# A nanobody against ribosomal protein uL24

An arginine on a strand of uL24, a protein of the large ribosomal subunit, touches both CDR1 and CDR3 of the starting nanobody. The site around it includes a patch of leucine and isoleucine side chains and a glycine-rich loop. Every structure and binding outcome here comes from prediction, with nothing measured.

Target sequence: MGKTRIKKGDLVQVITRVRGRRNADGTKTSDLGKQGKVLEVIAETDRVLVEGVNRIKRHTKARPGVEGGIVEREAPIHISNVQLVDPETKKPTRVGIRTEQVERDGRTKTNRIRVAKRSGKDI

Starting nanobody: EVQLVESGGGLVQPGRSLTLSCAASGFTFLLYDMGWYRQAPGKQRELVAAIESEVPRYADSVKGRFTISRDNAKNSIYLQMNSLRPEDTALYYCAAVGFFTGKEYWGQGTQVTVSS

Folding the sequences together gives this model.
């Protein structure tokens, strides 16, 4: 488990081979190397939904007066399969933490800010 | 705890409009398909509209008059009901069905009555 939490909205890259889906011609696609935004974090299982990654098709059944069809949705993947992407360089990066003291509601609070080690920029 | 809370029902005249809202909590919203069902007295509950992976589907009886929408930022769905008819009178339920799990959750319902 990484020490820096992935957050909703982060740009991440798939760094391991995630189960691919089979194309109509019998070939498989792989998400390795794809970048996408984190749509949701599921903390209970250490998984994320990443836009455009691990998309699974499901046939919906027809119901009285309602047609069926095919729909797709990103299935969760474990956080170990992704790495944060430096928003400036668009390359995977390790992440550091810096702190700053801020005043909020008359009290001093410590903010922890993620920093891309590749560029030195805040994430 | 999972909650689905419907609102927006009421008594309206034929030809008028209503908007129903359903606020969801207690589950990962993006993993659930959402829908509206209705049940009139003495009838079976029927699907009105569903939004499955952002693809809307409608019962033939409401197509062209009702619009389902989904706001993932607010964990909510809506049903815009235009050109309401007396036969639209029913208790309207919000429902959530897990895309991968099939697990179902239901709201308590909101009453819509269309009458002169």
């Amino acid at each position: 488990m990484g020490k820096t939490r992935i957050k909703k909205g982060d740009l991440v890259q798939v760094i391991t081979r995630v189960r691919g889906r089979r194309n109509a011609d019998g070939t498989k696609t792989s998400d390795l190397g794809k970048q996408g935004k984190v749509l949701e974090v599921i903390a209970e299982t250490d998984r994320v939904l990443v836009e455009g990654v691990n998309r699974i098709k499901r046939h919906t059944k027809a119901r009285p007066g309602v047609e069926g069809g095919i729909v797709e949705r990103e299935a969760p993947i474990h956080i170990s399969n992704v790495q944060l992407v430096d928003p400036e360089t668009k390359k995977p990066t390790r992440v550091g933490i810096r702190t700053e003291q801020v005043e909020r509601d008359g009290r001093t609070k410590t903010n922890r800010i993620r920093v891309a080690k590749r560029s030195g920029k805040d994430i | 705890e999972v909650q689905l809370v419907e609102s927006g029902g009421g008594l309206v005249q034929p030809g008028r409009s209503l908007t129903l809202s359903c606020a969801a909590s207690g589950f990962t919203f993006l993993l659930y398909d959402m829908g509206w069902y209705r049940q009139a007295p003495g009838k079976q509950r029927e699907l009105v509209a569903a939004i499955e992976s952002e693809v809307p589907r409608y019962a033939d009886s409401v197509k062209g008059r009702f619009t389902i929408s989904r706001d993932n930022a607010k964990n909510s769905i809506y049903l815009q009901m235009n050109s309401l008819r007396p036969e639209d009178t029913a208790l309207y339920y919000c429902a959530a069905v897990g895309f991968f799990t099939g697990k179902e959750y239901w709201g308590q319902g909101t009453q819509v009555t269309v009458s002169s």

Numbering is sequential along each chain and follows no antibody scheme. Each mutant is made from the running best and compared with it.

## CDR1 and the target's strands

Asp33Tyr replaces a CDR1 aspartate that forms a salt bridge with target Arg58. The mutant ranks far worse. The tyrosine lies against target Val66 and the pose shifts, costing binder Ser53 and Arg57 hydrogen bonds to the target backbone. The bulky ring may fit only by displacing the nanobody.

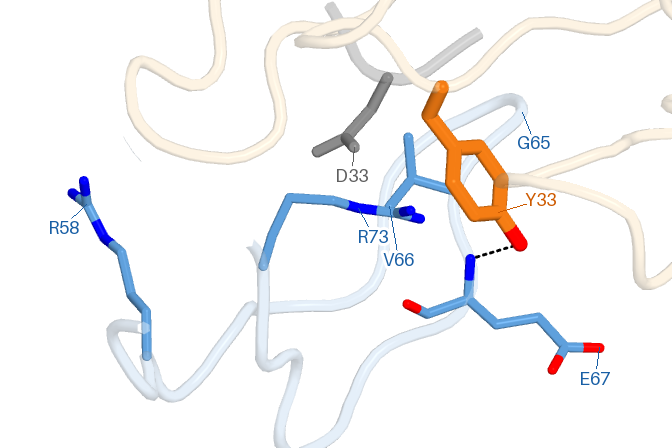
Asp33Tyr, with the old side chain gray, the new one orange, and target residues including Arg58 and Val66 blue. These views use one predicted model apiece and draw its polar contacts as dashes; the text goes by what most predictions agree on, which may be fewer bonds.

Tyr32Pro changes the neighboring binder residue, which has no steady target contact. It is predicted to be very damaging, and no reliable pose emerges. Proline restricts the backbone and removes the aromatic ring, either of which could disturb the shape of CDR1.

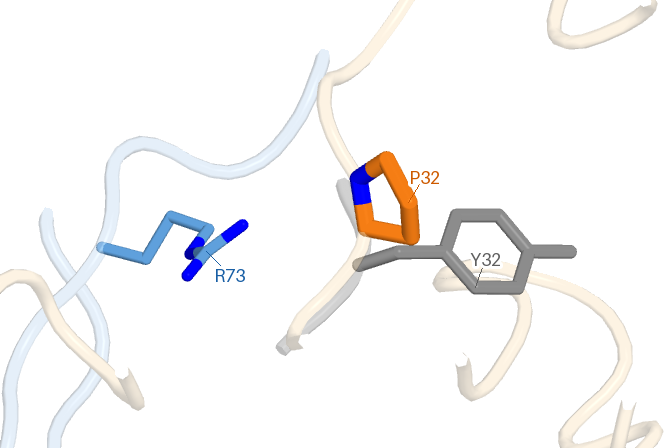
Tyr32Pro overlaid on the earlier pose, near target Arg73.

Leu30Ile alters a binder leucine that rests on target Leu39 and Leu49 and hydrogen-bonds through its backbone to Arg73. This ranks worse. Isoleucine keeps Leu49 and the hydrogen bond but trades Leu39 for Glu40, while binder Thr28 leaves target Ile42. Branching nearer the backbone probably suits this hydrophobic patch less well.

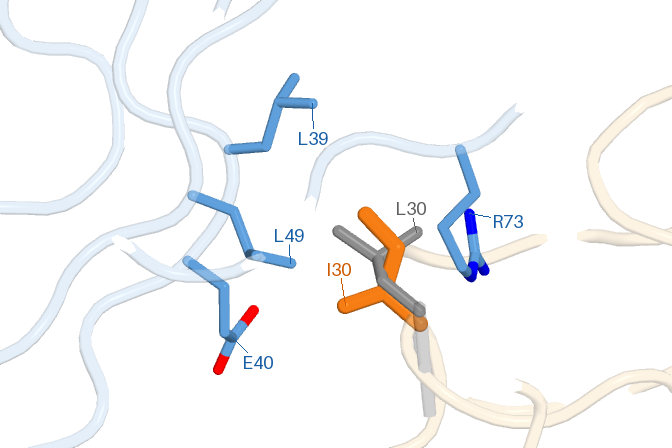
Leu30Ile with target Leu39, Glu40 and Leu49.

Thr28Gly removes the binder side chain that sits against target Ile42. The substitution is expected to hurt. Glycine only grazes target Glu40, and the binder's leucines rearrange, with Leu30 losing target Leu49 and Leu31 losing Pro76. Despite new contacts elsewhere, CDR1 seems better seated with threonine.

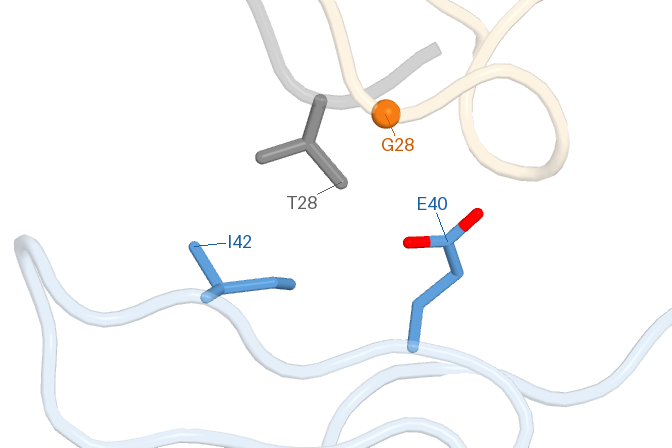
Thr28Gly beside target Glu40 and Ile42.

Asp33Asn swaps the binder's salt-bridge partner for target Arg58 for a neutral amide of similar size. The mutant ranks better and becomes the running best. Asparagine makes no steady target contact, and the backbone hydrogen bond from binder Phe99 to Arg58 disappears, so the contacts do not explain the gain. Possibly a partly buried charge costs more here than its salt bridge repays.

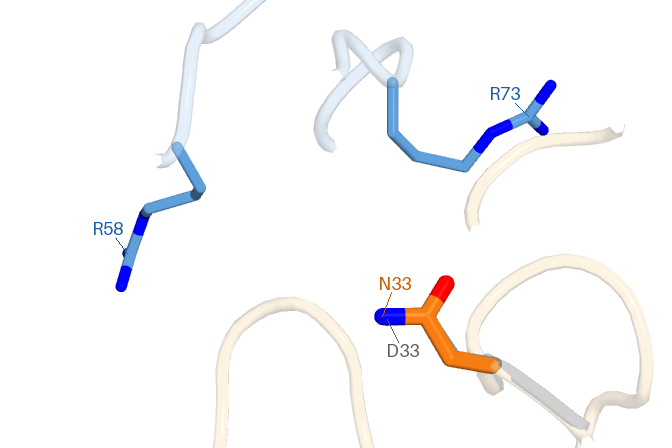
Asp33Asn with target Arg58 and Arg73.

## CDR2 and the CDR1 leucines

With Asn33 carried forward, Ser53Lys lengthens a CDR2 residue that touches target Val71 and hydrogen-bonds to the Glu72 backbone. The result is computed to be strongly unfavorable. The nanobody has no dependable placement, perhaps because a long, positive side chain fits poorly against the strand bearing target Arg73.

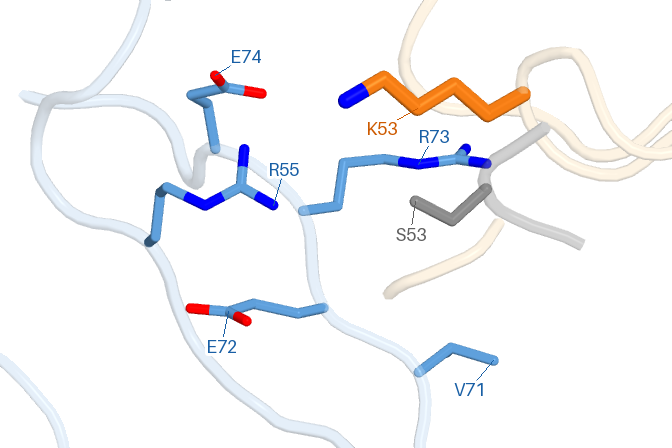
Ser53Lys beside target Val71, Glu72 and Arg73.

Arg57Tyr replaces a binder arginine that hydrogen-bonds to the backbone of target Glu67 and leans on Gly68 in the glycine-rich loop. It ranks far worse. No convincing complex is modelled, and the rigid ring may be hard to accommodate beside this loop.

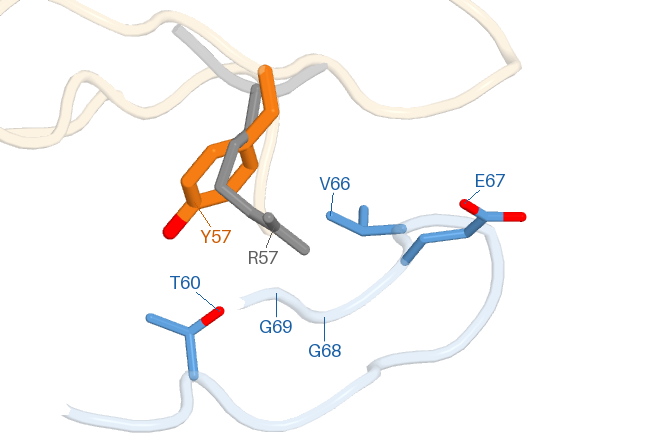
Arg57Tyr overlaid on the earlier pose, near target Glu67 and Gly68.

In CDR1, Leu31Tyr enlarges a residue nestled against target Leu49 and Pro76. This is expected to hurt greatly, and the pose becomes uncertain. A space that suits leucine plausibly lacks room for a ring with a polar tip.

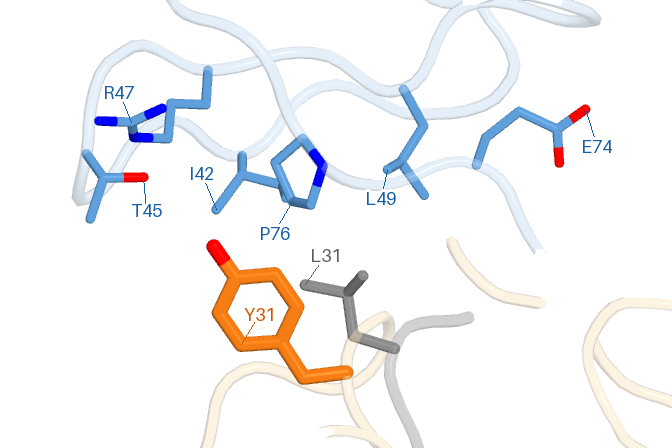
Leu31Tyr with target Ile42, Leu49 and Pro76.

Arg57Lys keeps the positive charge of the binder residue that meets target Glu67 and Gly68. The substitution is predicted to be tolerated, with no clear gain, so arginine stays. Lysine settles against target Val66 instead, suggesting that the arginine's particular contacts are replaceable.

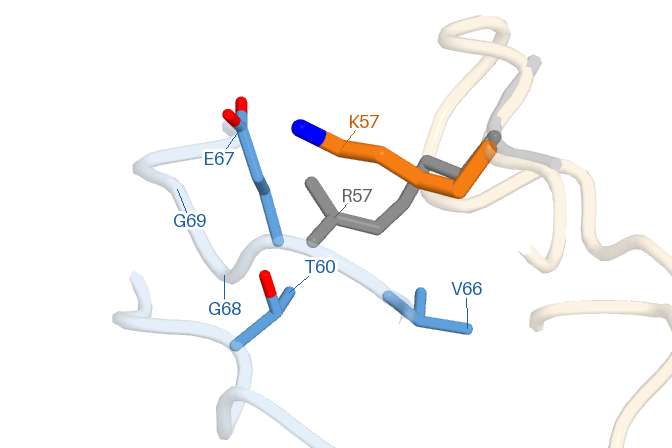
Arg57Lys beside target Val66, Glu67 and Gly68.

Leu30Glu introduces an acid where the binder covers target Leu39 and Leu49. The mutant ranks much worse and yields no trustworthy pose. A carboxylate is costly to bury against leucines, and nearby target Glu40 may repel it.

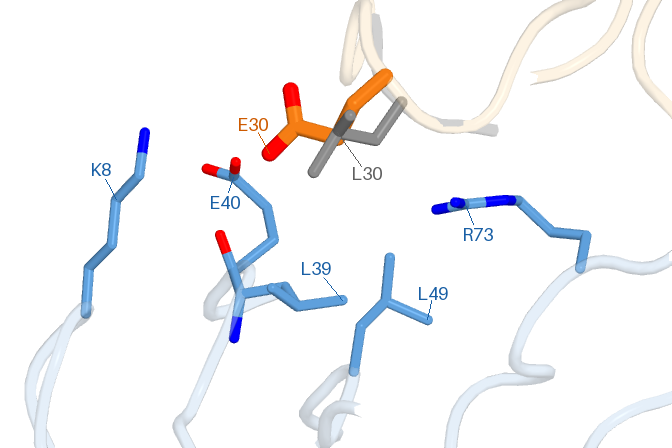
Leu30Glu overlaid on the earlier pose, with target Leu39, Glu40 and Leu49.

## The CDR3 phenylalanines and the flanking contacts

Phe100Met puts a flexible chain in place of a CDR3 ring that spans target Ile56, Arg73, Glu74, Ala75 and Pro76. It is computed to be highly unfavorable. Methionine reaches only Ile56 and Ala75, and binder Phe99 loses target Glu72. Hydrophobic character alone appears insufficient without the ring's broad face.

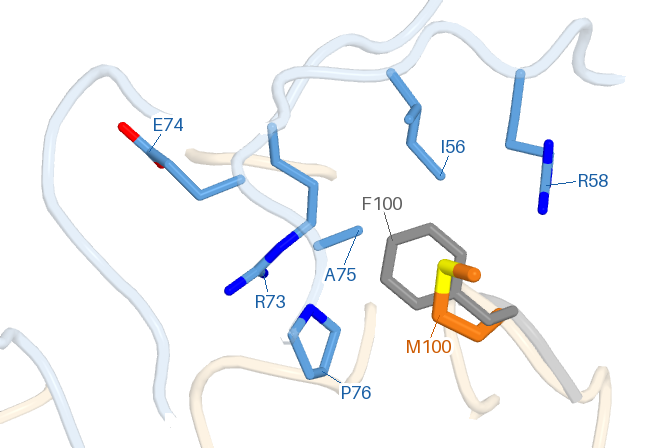
Phe100Met with target Ile56 and Arg73 through Pro76.

Arg57Ser shortens the binder side chain that reaches target Glu67 and Gly68 and removes its charge. The ranking is about the same, and the running best is unchanged. Serine just brushes target Val66, and binder Asp60 loses its backbone hydrogen bond to target Gly65. Neither that bond nor the charge seems essential.

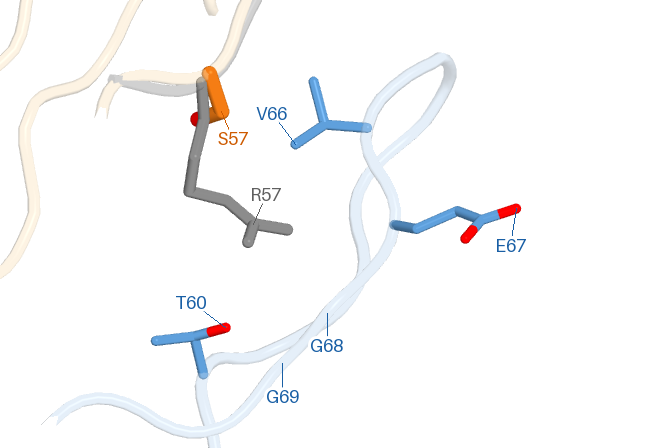
Arg57Ser near target Val66, Glu67 and Gly68.

Phe100Glu exchanges the binder ring lying over target Ile56 and Arg73 through Pro76 for a carboxylate. This is predicted to be severely damaging, leaving no well-defined pose. Although target arginines are close, any charge attraction probably cannot make up for the lost nonpolar packing.

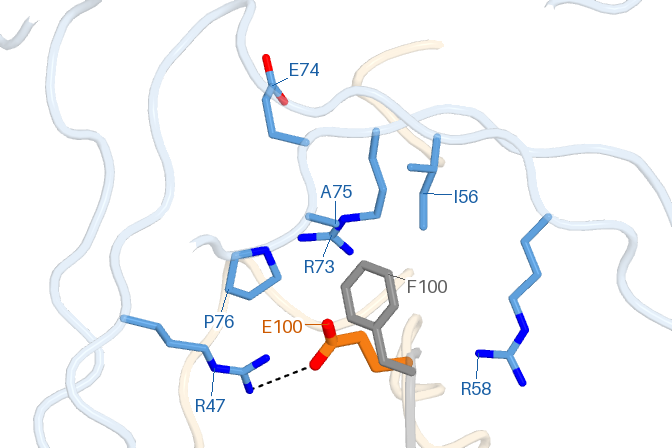
Phe100Glu with target Ile56, Arg58 and Arg73.

Phe99Pro changes the adjacent CDR3 ring, which contacts target Arg58, Val71, Glu72 and Arg73. The mutant ranks far worse and cannot be placed with confidence. Loss of the ring and distortion of the loop are both plausible causes, and this substitution cannot separate them.

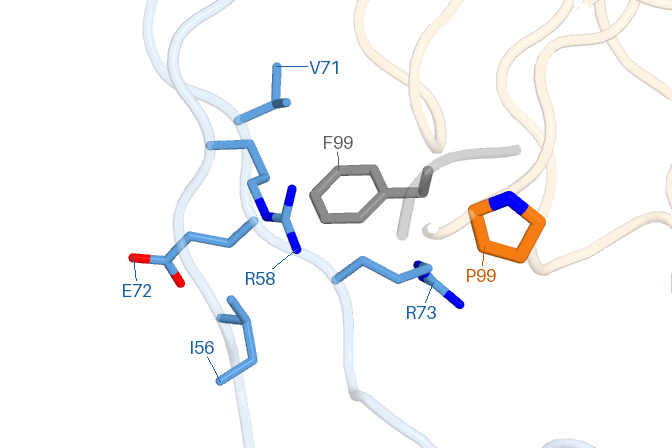
Phe99Pro overlaid on the earlier pose, with target Arg58, Val71 and Arg73.

Arg57Gln offers a neutral amide where the binder's arginine meets target Glu67 and Gly68. It is expected to hurt badly. Glutamine keeps the Glu67 backbone hydrogen bond and lies against Val66 and Glu67, but binder Leu47 parts from target Arg63, and binder Asp60 loses both its bond to and its packing against target Gly65. Since serine is tolerated, the lost framework packing is a likelier cause than the lost charge.

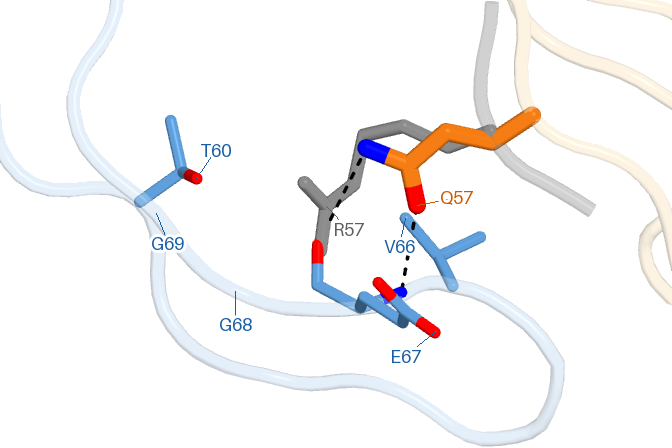
Arg57Gln beside target Val66, Glu67 and Gly68.

Leu30Gly strips away the binder side chain resting on target Leu39 and Leu49. The outcome is computed to be very unfavorable, with no credible pose. Glycine presumably leaves the hydrophobic patch uncovered and may also loosen CDR1.

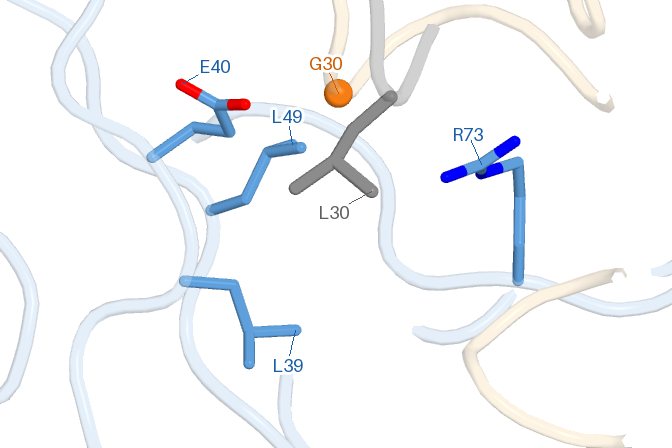
Leu30Gly with target Leu39 and Leu49.

## The CDR2 edge and CDR3

Tyr58Glu places an acid at a CDR2 position that only skims target Gly65 and Val66. The substitution is predicted to be advantageous and joins Asn33 in the running best. The glutamate itself scarcely reaches Gly65, but binder Glu54 gains a salt bridge with target Arg73 while binder Ser53 comes off target Val71. The benefit may be indirect, through a small adjustment of CDR2 or a better charge match to this arginine-rich site.

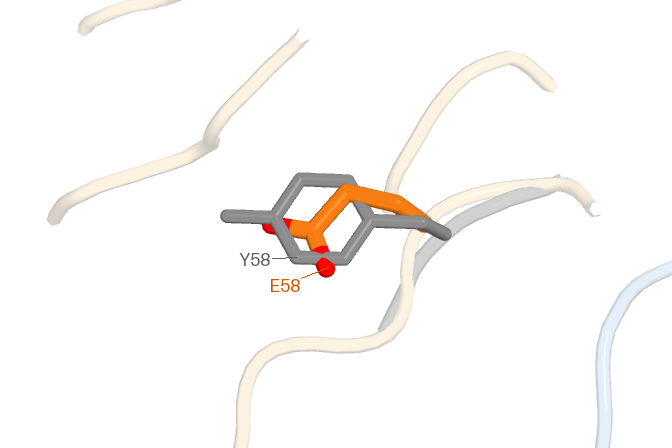
Tyr58Glu, with no target residue close enough to be drawn.

On this background, Arg57Val replaces a binder arginine that now touches target Gly68 and hydrogen-bonds to its backbone. The mutant ranks worse. Valine contacts target Val66 instead, as the tolerated lysine does, so the contacts alone do not explain the drop.

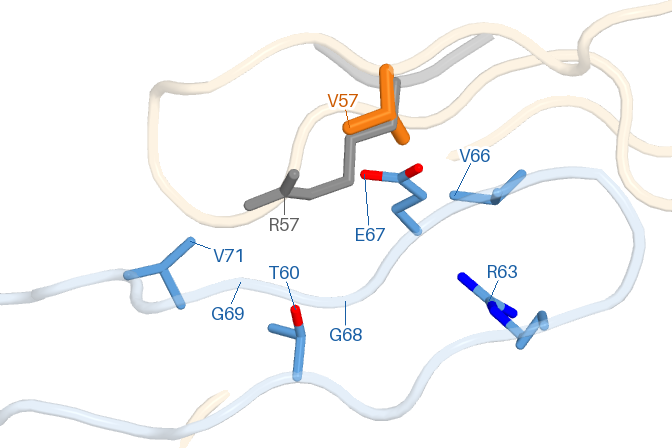
Arg57Val near target Val66 and Gly68.

Phe100Ile puts a branched aliphatic side chain where the binder's ring covers target Ile56, Arg73, Glu74 and Ala75. It is predicted to be highly damaging. Isoleucine makes only a backbone hydrogen bond to target Arg58, and CDR2 loses contacts with target Thr60 and Val71, along with the Glu54 salt bridge to target Arg73. The ring may therefore help position the nanobody beyond CDR3.

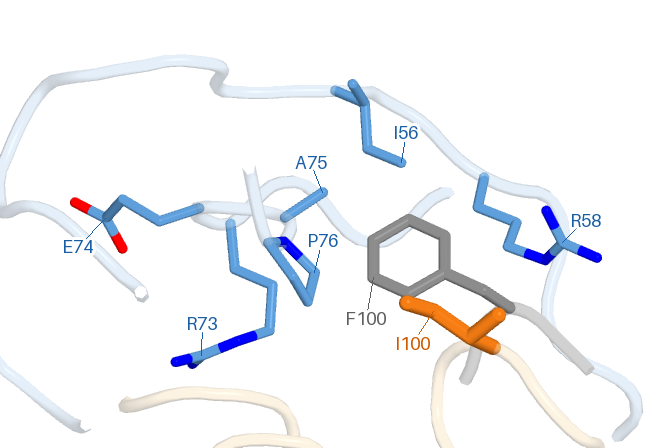
Phe100Ile with target Ile56, Arg58 and Arg73.

## The whole interface

The best design overall carries Asp33Asn and Tyr58Glu. It ranks far better than the start, and its interface is predicted with confidence.

Final nanobody: EVQLVESGGGLVQPGRSLTLSCAASGFTFLLYNMGWYRQAPGKQRELVAAIESEVPREADSVKGRFTISRDNAKNSIYLQMNSLRPEDTALYYCAAVGFFTGKEYWGQGTQVTVSS

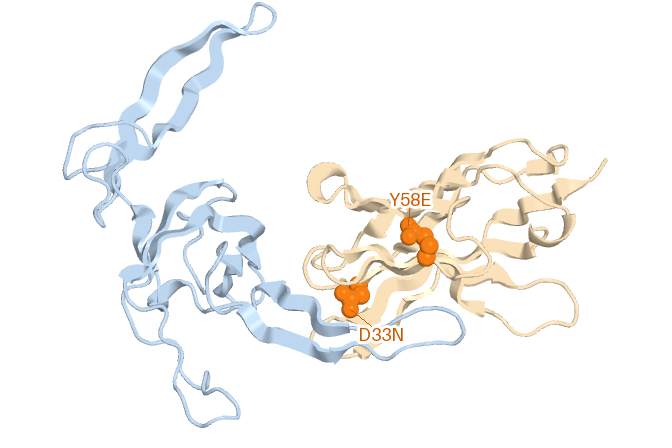
The final complex, with the target pale blue, the binder pale orange, and the Asp33Asn and Tyr58Glu side chains as orange spheres.

The predictions favor a binder that covers this target with closely fitted nonpolar side chains. In CDR1, that means Leu30 on target Leu39 and Leu49, Leu31 on Leu49 and Pro76, and Thr28 beside Ile42. In CDR3, it means the rings of Phe99 and Phe100 around target Arg73. Even other hydrophobic residues fall short where tried at positions 30 and 100.

Around this core, the favored binder has a small, neutral amide at 33, a small hydrogen-bonding residue at 53 and glutamate at 58, with Glu52 and Glu54 pairing with target Arg63 and Arg73. Binder position 57 accepts arginine, lysine or serine, but fares worse with valine and far worse with glutamine or tyrosine. The predictions argue against acids at 30 and 100, tyrosine at 31 and 33, lysine at 53, glycine at 28 and 30, and proline at 32 and 99.